Client: My target is an HxlR family transcriptional regulator: MKRMPTSCPAEITLHVIGERWKVVIPWFLLQKTMRFSDLLHSMNGITQKMLTQQLKELERDRIVHRTVYPQVPPKVEYSLTPLGRSLEPIVEAMHRWGD

My starting antibody Fv is: VH: EVQLVESGGGLVQPGGSLRLSCAASGFTFSNYAMNWVRQAPGKGLEWVGEIEDSGGRYTTHYAESVKGRFTISRDDSKNSLYLQMNSLKTEDTAVYYCARLSDYDPYIFPGDYEMPPWGQGTTVTVSS VL: DIVMTQTPLSLSVTPGQPASISCKSSQSLRFGRDSTFLNWVLQKPGQSPQRLIYEVSNRDSGVPDRFSGSGSGTDFTLKISRVEAEDVGVYYCMQELILYTFGQGTKLEIK

Predicted structure:
């Protein structure tokens, strides 16, 4: 799906979170700030390469914020931006429906 | 210095068993999925299997040609990877490499980038 | 299972001349919007394999710029603009989208 809208505003939302991992990652990050290994452990069927690419795309879309702490070794954490947190009603509704 | 060193190869009869070890050093072994890859004499590379890190719940995956006969395990406290080979066949004759096929992406671990290491290999010969 | 098919399987090249190796996958290696999980690996004579290129076109550290990768989806190419004696060995494409699969390998020799 292209980024440009065609006919329905909901298509813009689907462009951002229309892949399964693009909903699941924000759901876990609504719970707490997590490291890469925490996310990988929490999610079945995703590889390290897949998770890496999904996080890069979510950061590019300004849904996820990546924080690098300058220590040795560097600590990297992932959290939601204000825009990402604004998806909470949608993500929570999807989670409740799937229960 | 990043190193992977295989050991435990040798001559074994068909139907026999052999256990390979791989000692890792110079990187945080527990952060990586680890792999076995083999190369039969005069042939190409064949992926054998993978064991994931603790983040991936130590899940194992195997090529169909070895499933049910080979078992991969790891001991993160010893920086060691293992391959238990049972019911060996002559077709299992190869050099066996310990390898890290997935690298760290600098996006995940800034300043922790390194070439995906391969060991030097250990030779397994299965013959009567 | 993803099948990786390389052509040619053997290549003999005069030093200074170009070389080109093709790799085809039985299914697309794309993931997400921008990733394609195709790598190139070189095994020099008497040595362990070593990755050259990741994600189609990205050279690993220390790989000369005469090596270039290209392609999309299912069709990939490794090019060496001017072959040197040190480039001899066997070149493998490798997919990492669904576990791992190597191509058959392409042996590069110098005439």
């Amino acid at each position: 799906m292209k980024r440009m809208p065609t006919s329905c505003p909901a298509e813009i939302t689907l462009h951002v979170i229309g892949e399964r991992w693009k909903v699941v990652i924000p759901w876990f990050l609504l719970q707490k700030t997590m490291r890469f290994s925490d996310l990988l452990h929490s999610m079945n069927g995703i590889t390290q390469k897949m998770l890496t690419q999904q996080l890069k795309e979510l950061e590019r879309d300004r849904i996820v914020h990546r924080t690098v702490y300058p220590q040795v070794p560097p600590k990297v954490e992932y959290s939601l931006t204000p825009l990402g947190r604004s998806l909470e009603p949608i993500v929570e509704a999807m989670h409740r429906w799937g229960d | 210095e990043v190193q992977l060193v295989e050991s435990g190869g040798g001559l074994v009869q068909p139907g026999g068993s052999l256990r390979l070890s791989c000692a890792a050093s110079g990187f945080t072994f527990s952060n990586y999925a680890m792999n076995w890859v083999r190369q039969a004499p005069g042939k190409g590379l064949e992926w054998v299997g993978e064991i994931e890190d603790s983040g991936g719940r130590y899940t194992t995956h195997y090529a169909e040609s070895v499933k049910g006969r080979f078992t991969i395990s790891r001991d993160d406290s010893k920086n060691s990877l293992y391959l238990q080979m049972n019911s060996l066949k002559t077709e299992d004759t190869a050099v066996y490499y310990c390898a890290r096929l997935s690298d760290y992406d600098p996006y995940i671990f800034p300043g922790d980038y390194e070439m995906p290491p391969w060991g030097q290999g250990t030779t397994v010969t299965v013959s009567s | 299972d993803i099948v990786m098919t390389q052509t040619p399987l053997s290549l003999s090249v005069t030093p200074g001349q170009p070389a080109s190796i093709s790799c085809k996958s039985s299914q697309s290696l794309r993931f997400g919007r921008d990733s394609t999980f195709l790598n190139w690996v070189l095994q020099k004579p008497g040595q362990s394999p070593q990755r050259l290129i990741y994600e189609v076109s990205n050279r690993d550290s220390g790989v000369p710029d005469r090596f270039s990768g290209s392609g999309s989806g299912t069709d990939f190419t490794l090019k060496i603009s001017r072959v040197e004696a040190e480039d001899v060995g066997v070149y493998y494409c490798m997919q990492e989208l669904i576990l791992y699969t190597f191509g058959q390998g392409t042996k590069l020799e110098i005439k």

Consultant: Every structure and binding outcome here is a prediction, with no measurement behind it.

Client: Numbering each chain sequentially, is binding diminished in the VH S54T/G55I variant?

Consultant: No, predicted binding is greatly enhanced, and this becomes the working design. In CDR-H2, VH I55 still hydrogen-bonds through its backbone to target H41 and adds a side chain against target S37. VH T54 loses serine's marginal contact. Elsewhere, VH D53 gains a hydrogen bond to target Q48, while VH D103 loses its salt bridge to target K49. The added packing may help, but neither mutation is tested alone.

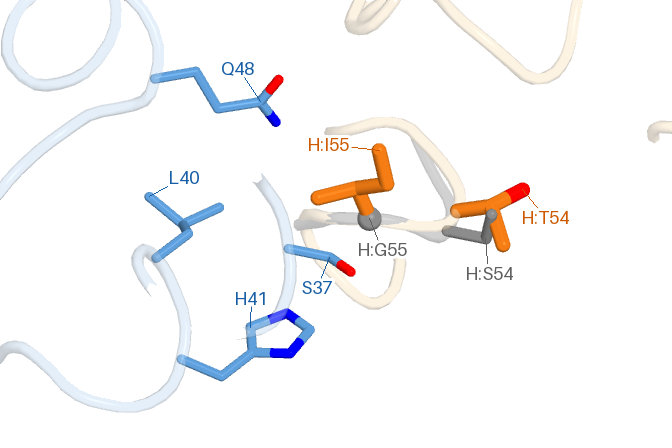
VH S54T/G55I near target S37, L40, H41 and Q48, with old side chains gray and overlaid on the new pose, new ones orange and target residues blue. Only one of the repeated predictions is pictured each time, with dashes for its possible hydrogen bonds; some don't hold up in repeat predictions, and the text doesn't count them.

Client: Could you say whether the binder attaches better after VH Y104T/VL G32N?

Consultant: It is predicted to attach less well. In CDR-H3, threonine gives up VH Y104's packing against target Q48. In CDR-L1, VL N32 reaches target E19 and E57, which glycine only grazed, but its neighbors lose their backbone hydrogen bonds to E57. Either loss could outweigh the new contacts.

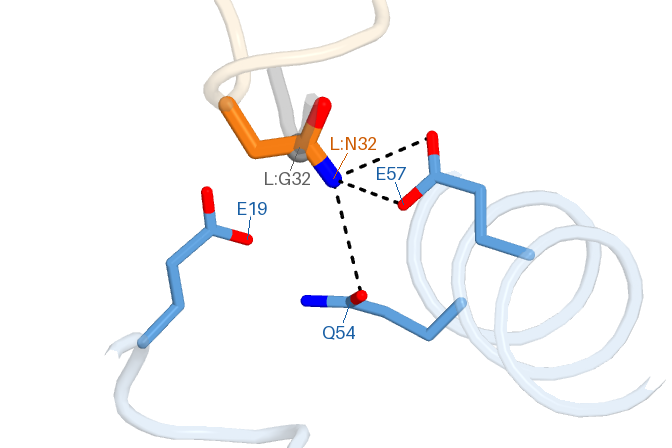
VL G32N beside target E19, Q54 and E57.

Client: Would ordering VH R57L/VL F37E give me a better binder?

Consultant: No, a far worse one is expected. VH R57 was hydrogen-bonded to target H41, which leucine's side chain cannot do, and VL F37 lay against target K49. The variant has no reliable pose, so its contacts cannot tell us which loss matters.

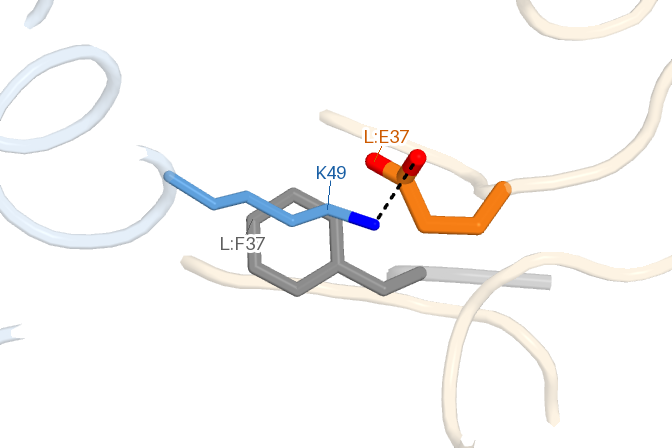
VL F37E with target K49.

Client: Should VH E52H/I55N be considered a gain-of-binding variant?

Consultant: No, it loses predicted binding. VH E52 only brushed target Q48, and histidine finds no stable partner. VH N55 rests against target S37 and L40 but lacks the backbone hydrogen bond to target H41, which may help seat CDR-H2.

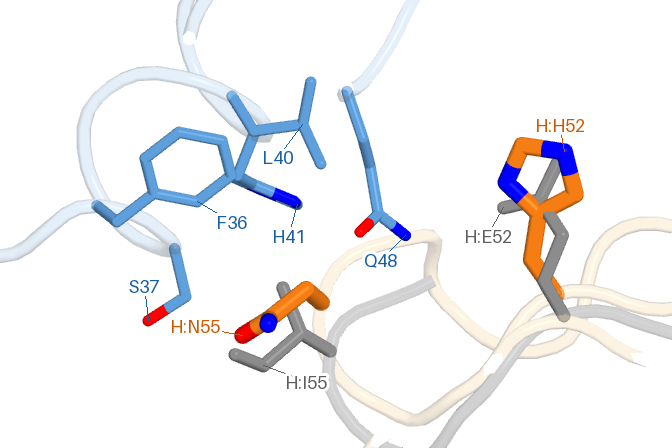
VH E52H/I55N near target F36, S37, L40, H41 and Q48.

Client: Is VL F37D an improvement over the working design?

Consultant: No, it is a large predicted setback, with no dependable pose. An acid near target K49 might look attractive, but lysine also has a long hydrocarbon stem for a ring to lie against. This lone mutation suggests that VL F37 supplies packing that a negative charge cannot replace, consistent with the earlier glutamate variant.

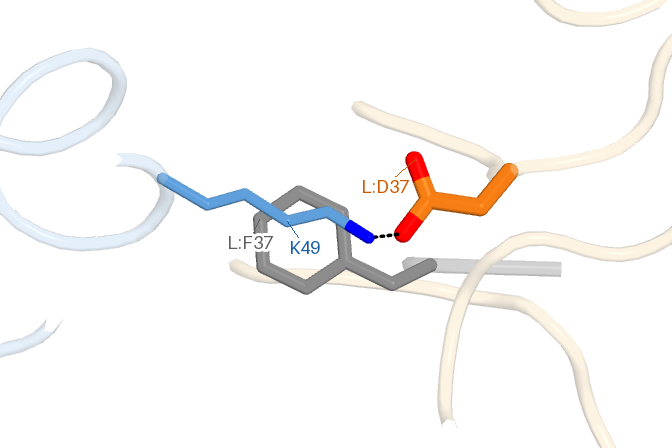
VL F37D with target K49.

Client: Does VH R57G disrupt association with the target?

Consultant: Yes, modelled association is severely disrupted. Removing the side chain removes both its hydrogen bond and its packing with target H41. Glycine may also loosen CDR-H2. VH Y107 picks up contact with target L55, apparently too little to compensate.

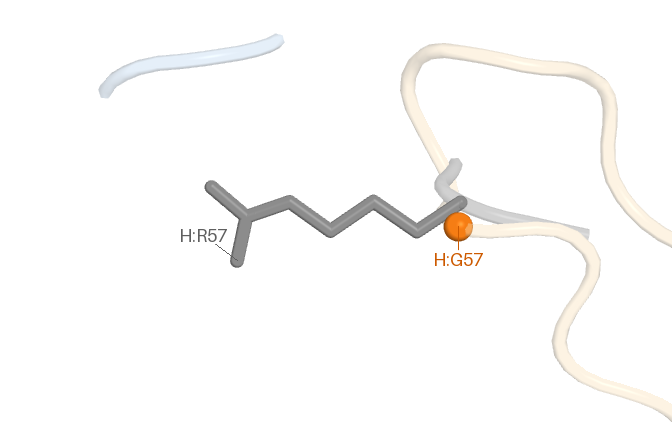
VH R57G, with the old binder overlaid on the new pose and no target residue near enough to draw.

Client: Is binding diminished in the VL S35A variant?

Consultant: No, predicted binding is enhanced, and the mutation joins the working design. This CDR-L1 residue still sits against target Q53 but no longer hydrogen-bonds to it. The contacts alone do not explain the gain; perhaps that bond did not repay the cost of stripping water from the hydroxyl.

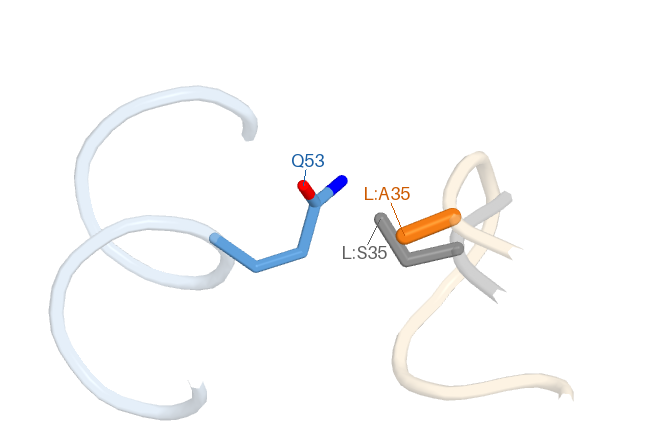
VL S35A beside target Q53.

Client: After VL F31M/R33Y, does the binder attach better than before?

Consultant: No, it attaches less well in the prediction. VL M31 keeps target M50, Q53 and Q54 but loses W21. VL Y33 hydrogen-bonds to target D61 where arginine made a salt bridge, and the bond to target H15's backbone disappears. A positive charge plausibly suits this acidic spot better, though the lost phenylalanine may also matter.

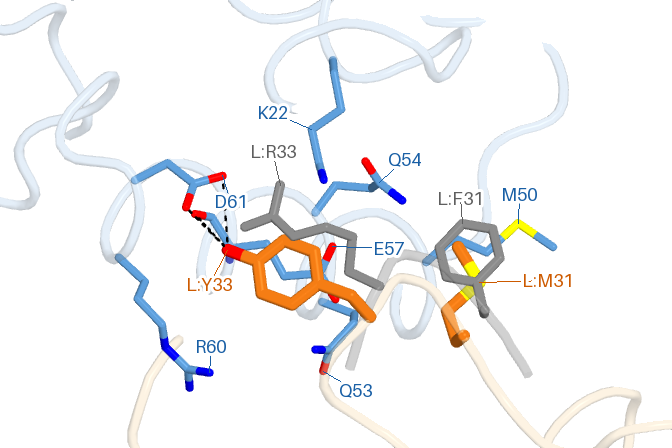
VL F31M/R33Y near target M50, Q53, Q54, E57 and D61.

Client: Would I get a better binder by ordering VL G32R/D34Y?

Consultant: No, expect a much worse one. VL D34 formed a salt bridge with target R60, which tyrosine cannot preserve, and arginine adds bulk where VL G32 skimmed target E19, Q54 and E57. Lost charge pairing and crowding are possible causes, but there is no trustworthy pose to check.

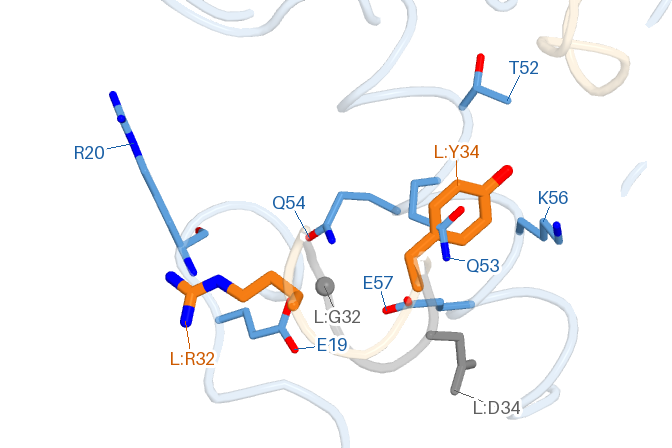
VL G32R/D34Y overlaid on the earlier pose, near target E19, Q53, Q54, K56 and E57.

Client: Does VH R57Y/Y107F count as a gain-of-binding variant?

Consultant: No, computed binding is about neutral, so the working design stays. VH Y57 preserves arginine's hydrogen bond and packing with target H41, suggesting that these matter more than charge. In CDR-H3, VH F107 trades packing on target V76 for K56 and R66, and its backbone bond moves from target R66 to Y78.

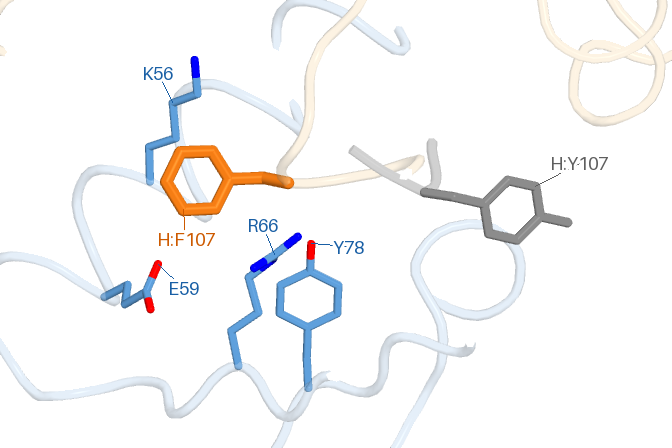
VH Y107F near target K56, E59, R66 and Y78, with the old binder overlaid on the new pose.

Client: Does VH E52Y/VL F31M improve on the working design?

Consultant: No, predicted binding falls back. VH Y52 now leans on target Q48, but VH R57 loses its hydrogen bond to target H41, and VL M31 again gives up target W21. Both methionine variants fare worse, hinting that phenylalanine fits better, although each carries a second mutation.

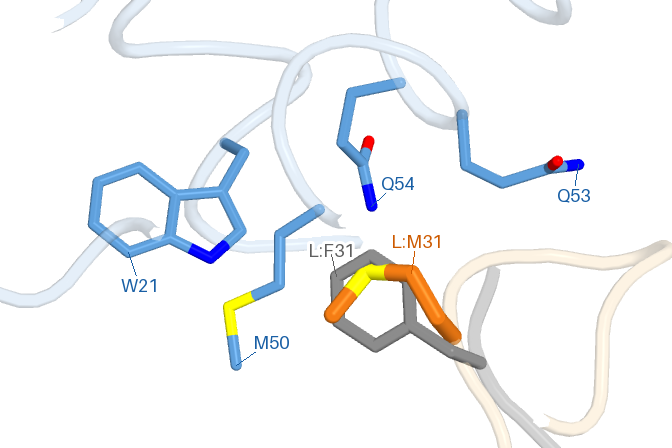
VL F31M beside target W21, M50, Q53 and Q54.

Client: Is association disrupted by VH D53I/I55V?

Consultant: Yes, it is predicted to weaken. VH I53 cannot make aspartate's hydrogen bond to target Q48. The shorter VH V55 loses target F36 and S37 and hardly reaches H41. The pose shifts and VH R57 also leaves target H41, so these CDR-H2 contacts may depend on one another.

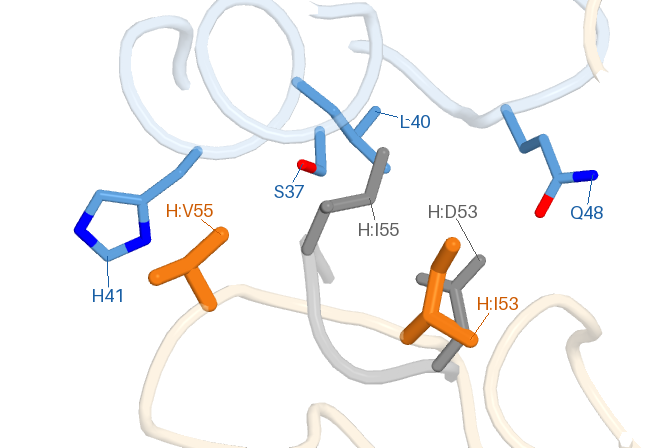
VH D53I/I55V near target S37, L40, H41 and Q48, with the old binder overlaid on the new pose.

Client: Does the VH D105F/P110G variant show diminished binding?

Consultant: No, computed binding is greatly enhanced, and both mutations enter the working design. Their own contacts explain little. VH D105 had no stable partner, and phenylalanine merely grazes target Q48. VH G110 gives up proline's packing on target T52 and skims R66, V68, P74 and V76. However, VH Y107 now settles against target T52, L55 and Y78, so the pair may let CDR-H3 adopt a better-fitting shape.

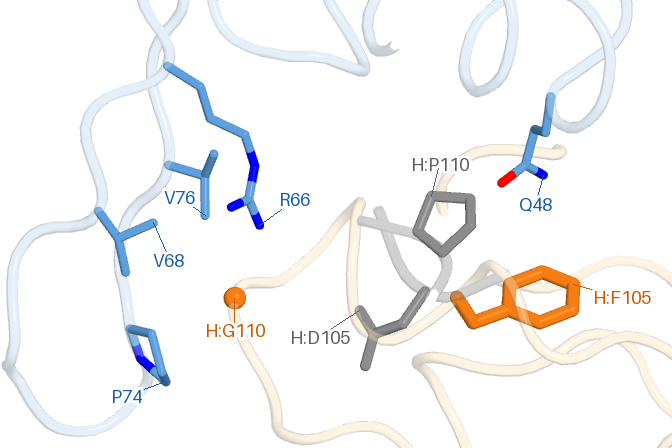
VH D105F/P110G near target Q48, R66, V68, P74 and V76, with the old binder overlaid on the new pose.

Client: Could you say whether VL F31Y/G32K makes the binder attach better?

Consultant: It is expected to attach less well. VL Y31 hydrogen-bonds to target Q54, where phenylalanine packed, and VL K32 adds a salt bridge to target E19. Yet VL R33 loses backbone bonds to target E19 and E57, as does VL D34 to E57. Glycine may permit a loop shape worth more than the added pairings.

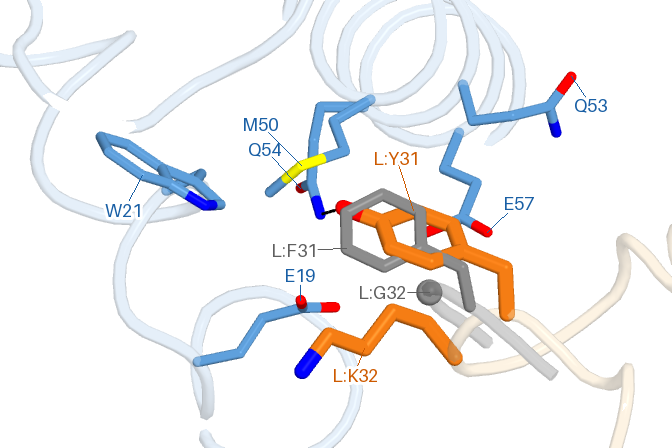
VL F31Y/G32K near target E19, W21, M50, Q53, Q54 and E57.

Client: Would ordering VH Y104L/VL G32T get me a better binder than I have now?

Consultant: No, the prediction is a far worse binder. VH L104 retains tyrosine's contacts with target Q48, K49 and T52, though perhaps less snugly. VL T32 hydrogen-bonds to target E57, while VL R33 again loses its backbone bond there. That fits a preference for glycine, but the contacts do not explain so large a drop at this step.

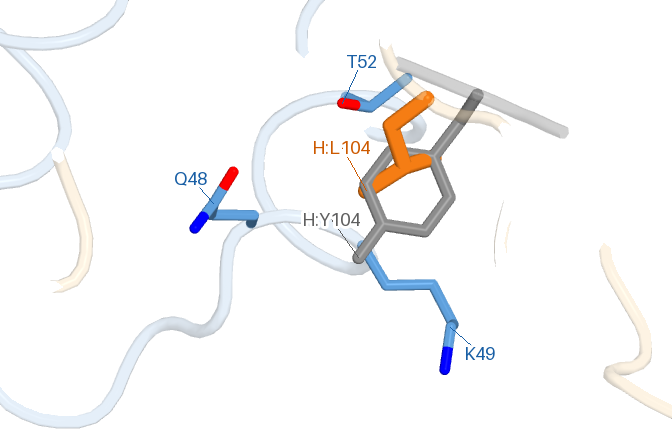
VH Y104L beside target Q48, K49 and T52.

Client: Should I regard VH Y107D/VL R33G as a gain-of-binding variant?

Consultant: No, modelled binding drops sharply. VH D107 keeps none of tyrosine's broad packing or its hydrogen bond to target E59, and VH Y104 and I108 lose contacts too. VL G33 retains only a backbone bond to target E57, giving up H15, E19 and D61. Two likely anchors go together, so their shares cannot be separated.

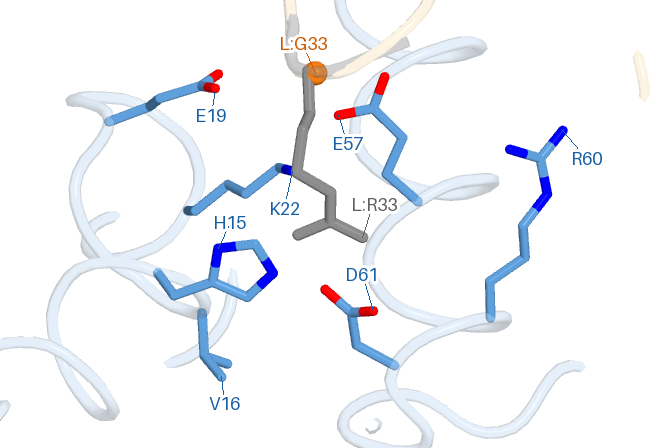
VL R33G near target H15, E19, K22, E57, R60 and D61.

Client: Is VH G56P/Y107F an improvement over the working design?

Consultant: No, it is a predicted setback. VH F107 preserves the ring's packing but lacks the hydroxyl that bonded to target E59. VH P56 loses glycine's faint touch on target Q48, while VH I55 and R57 each lose a contact with target H41. Since VH Y107F appeared in a neutral step earlier, proline may be distorting CDR-H2, although tyrosine had no E59 bond to lose then.

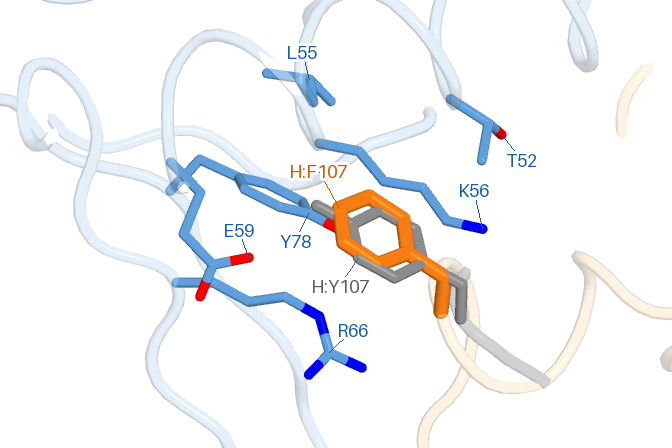
VH Y107F among target T52, L55, K56, E59, R66 and Y78.

Client: Which design comes out best overall?

Consultant: The one carrying VH S54T/G55I/D105F/P110G and VL S35A, predicted to bind far better than the start, with a confidently modelled interface: VH: EVQLVESGGGLVQPGGSLRLSCAASGFTFSNYAMNWVRQAPGKGLEWVGEIEDTIGRYTTHYAESVKGRFTISRDDSKNSLYLQMNSLKTEDTAVYYCARLSDYFPYIFGGDYEMPPWGQGTTVTVSS VL: DIVMTQTPLSLSVTPGQPASISCKSSQSLRFGRDATFLNWVLQKPGQSPQRLIYEVSNRDSGVPDRFSGSGSGTDFTLKISRVEAEDVGVYYCMQELILYTFGQGTKLEIK

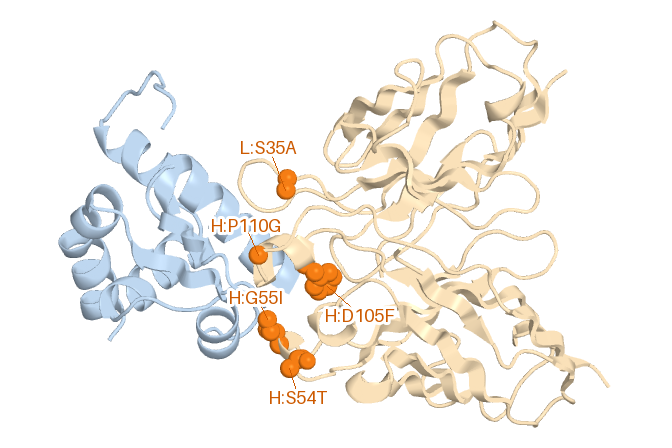
The final complex, with the target pale blue, the binder pale orange and side chains that differ from the start as orange spheres.

Client: What does this target want from a binder?

Consultant: In CDR-H3, the predictions favor an aromatic ring at VH 107 against target T52, L55, K56, R66 and Y78, with tyrosine also bonding to E59. VH Y104 and I108 pack around target Q48, and VH F105 and G110 are favored as a pair. In CDR-H2, they favor VH D53 bonding to target Q48, VH I55 against target S37, and a large side chain at VH 57 that both packs and hydrogen-bonds with target H41.

On the light chain, they favor VL F31 against target M50, glycine at VL 32 and a small alanine at VL 35. VL R33 and D34 pair their charges with target D61 and R60, respectively, while target K49 meets both the ring of VL F37 and the acid of VL E96.

They argue most directly against aspartate at VL 37 and glycine at VH 57. Paired mutations also caution against proline at VH 56, removing the rings at VH 104 or 107, and adding side-chain contacts at VL 32 at the expense of neighboring backbone hydrogen bonds.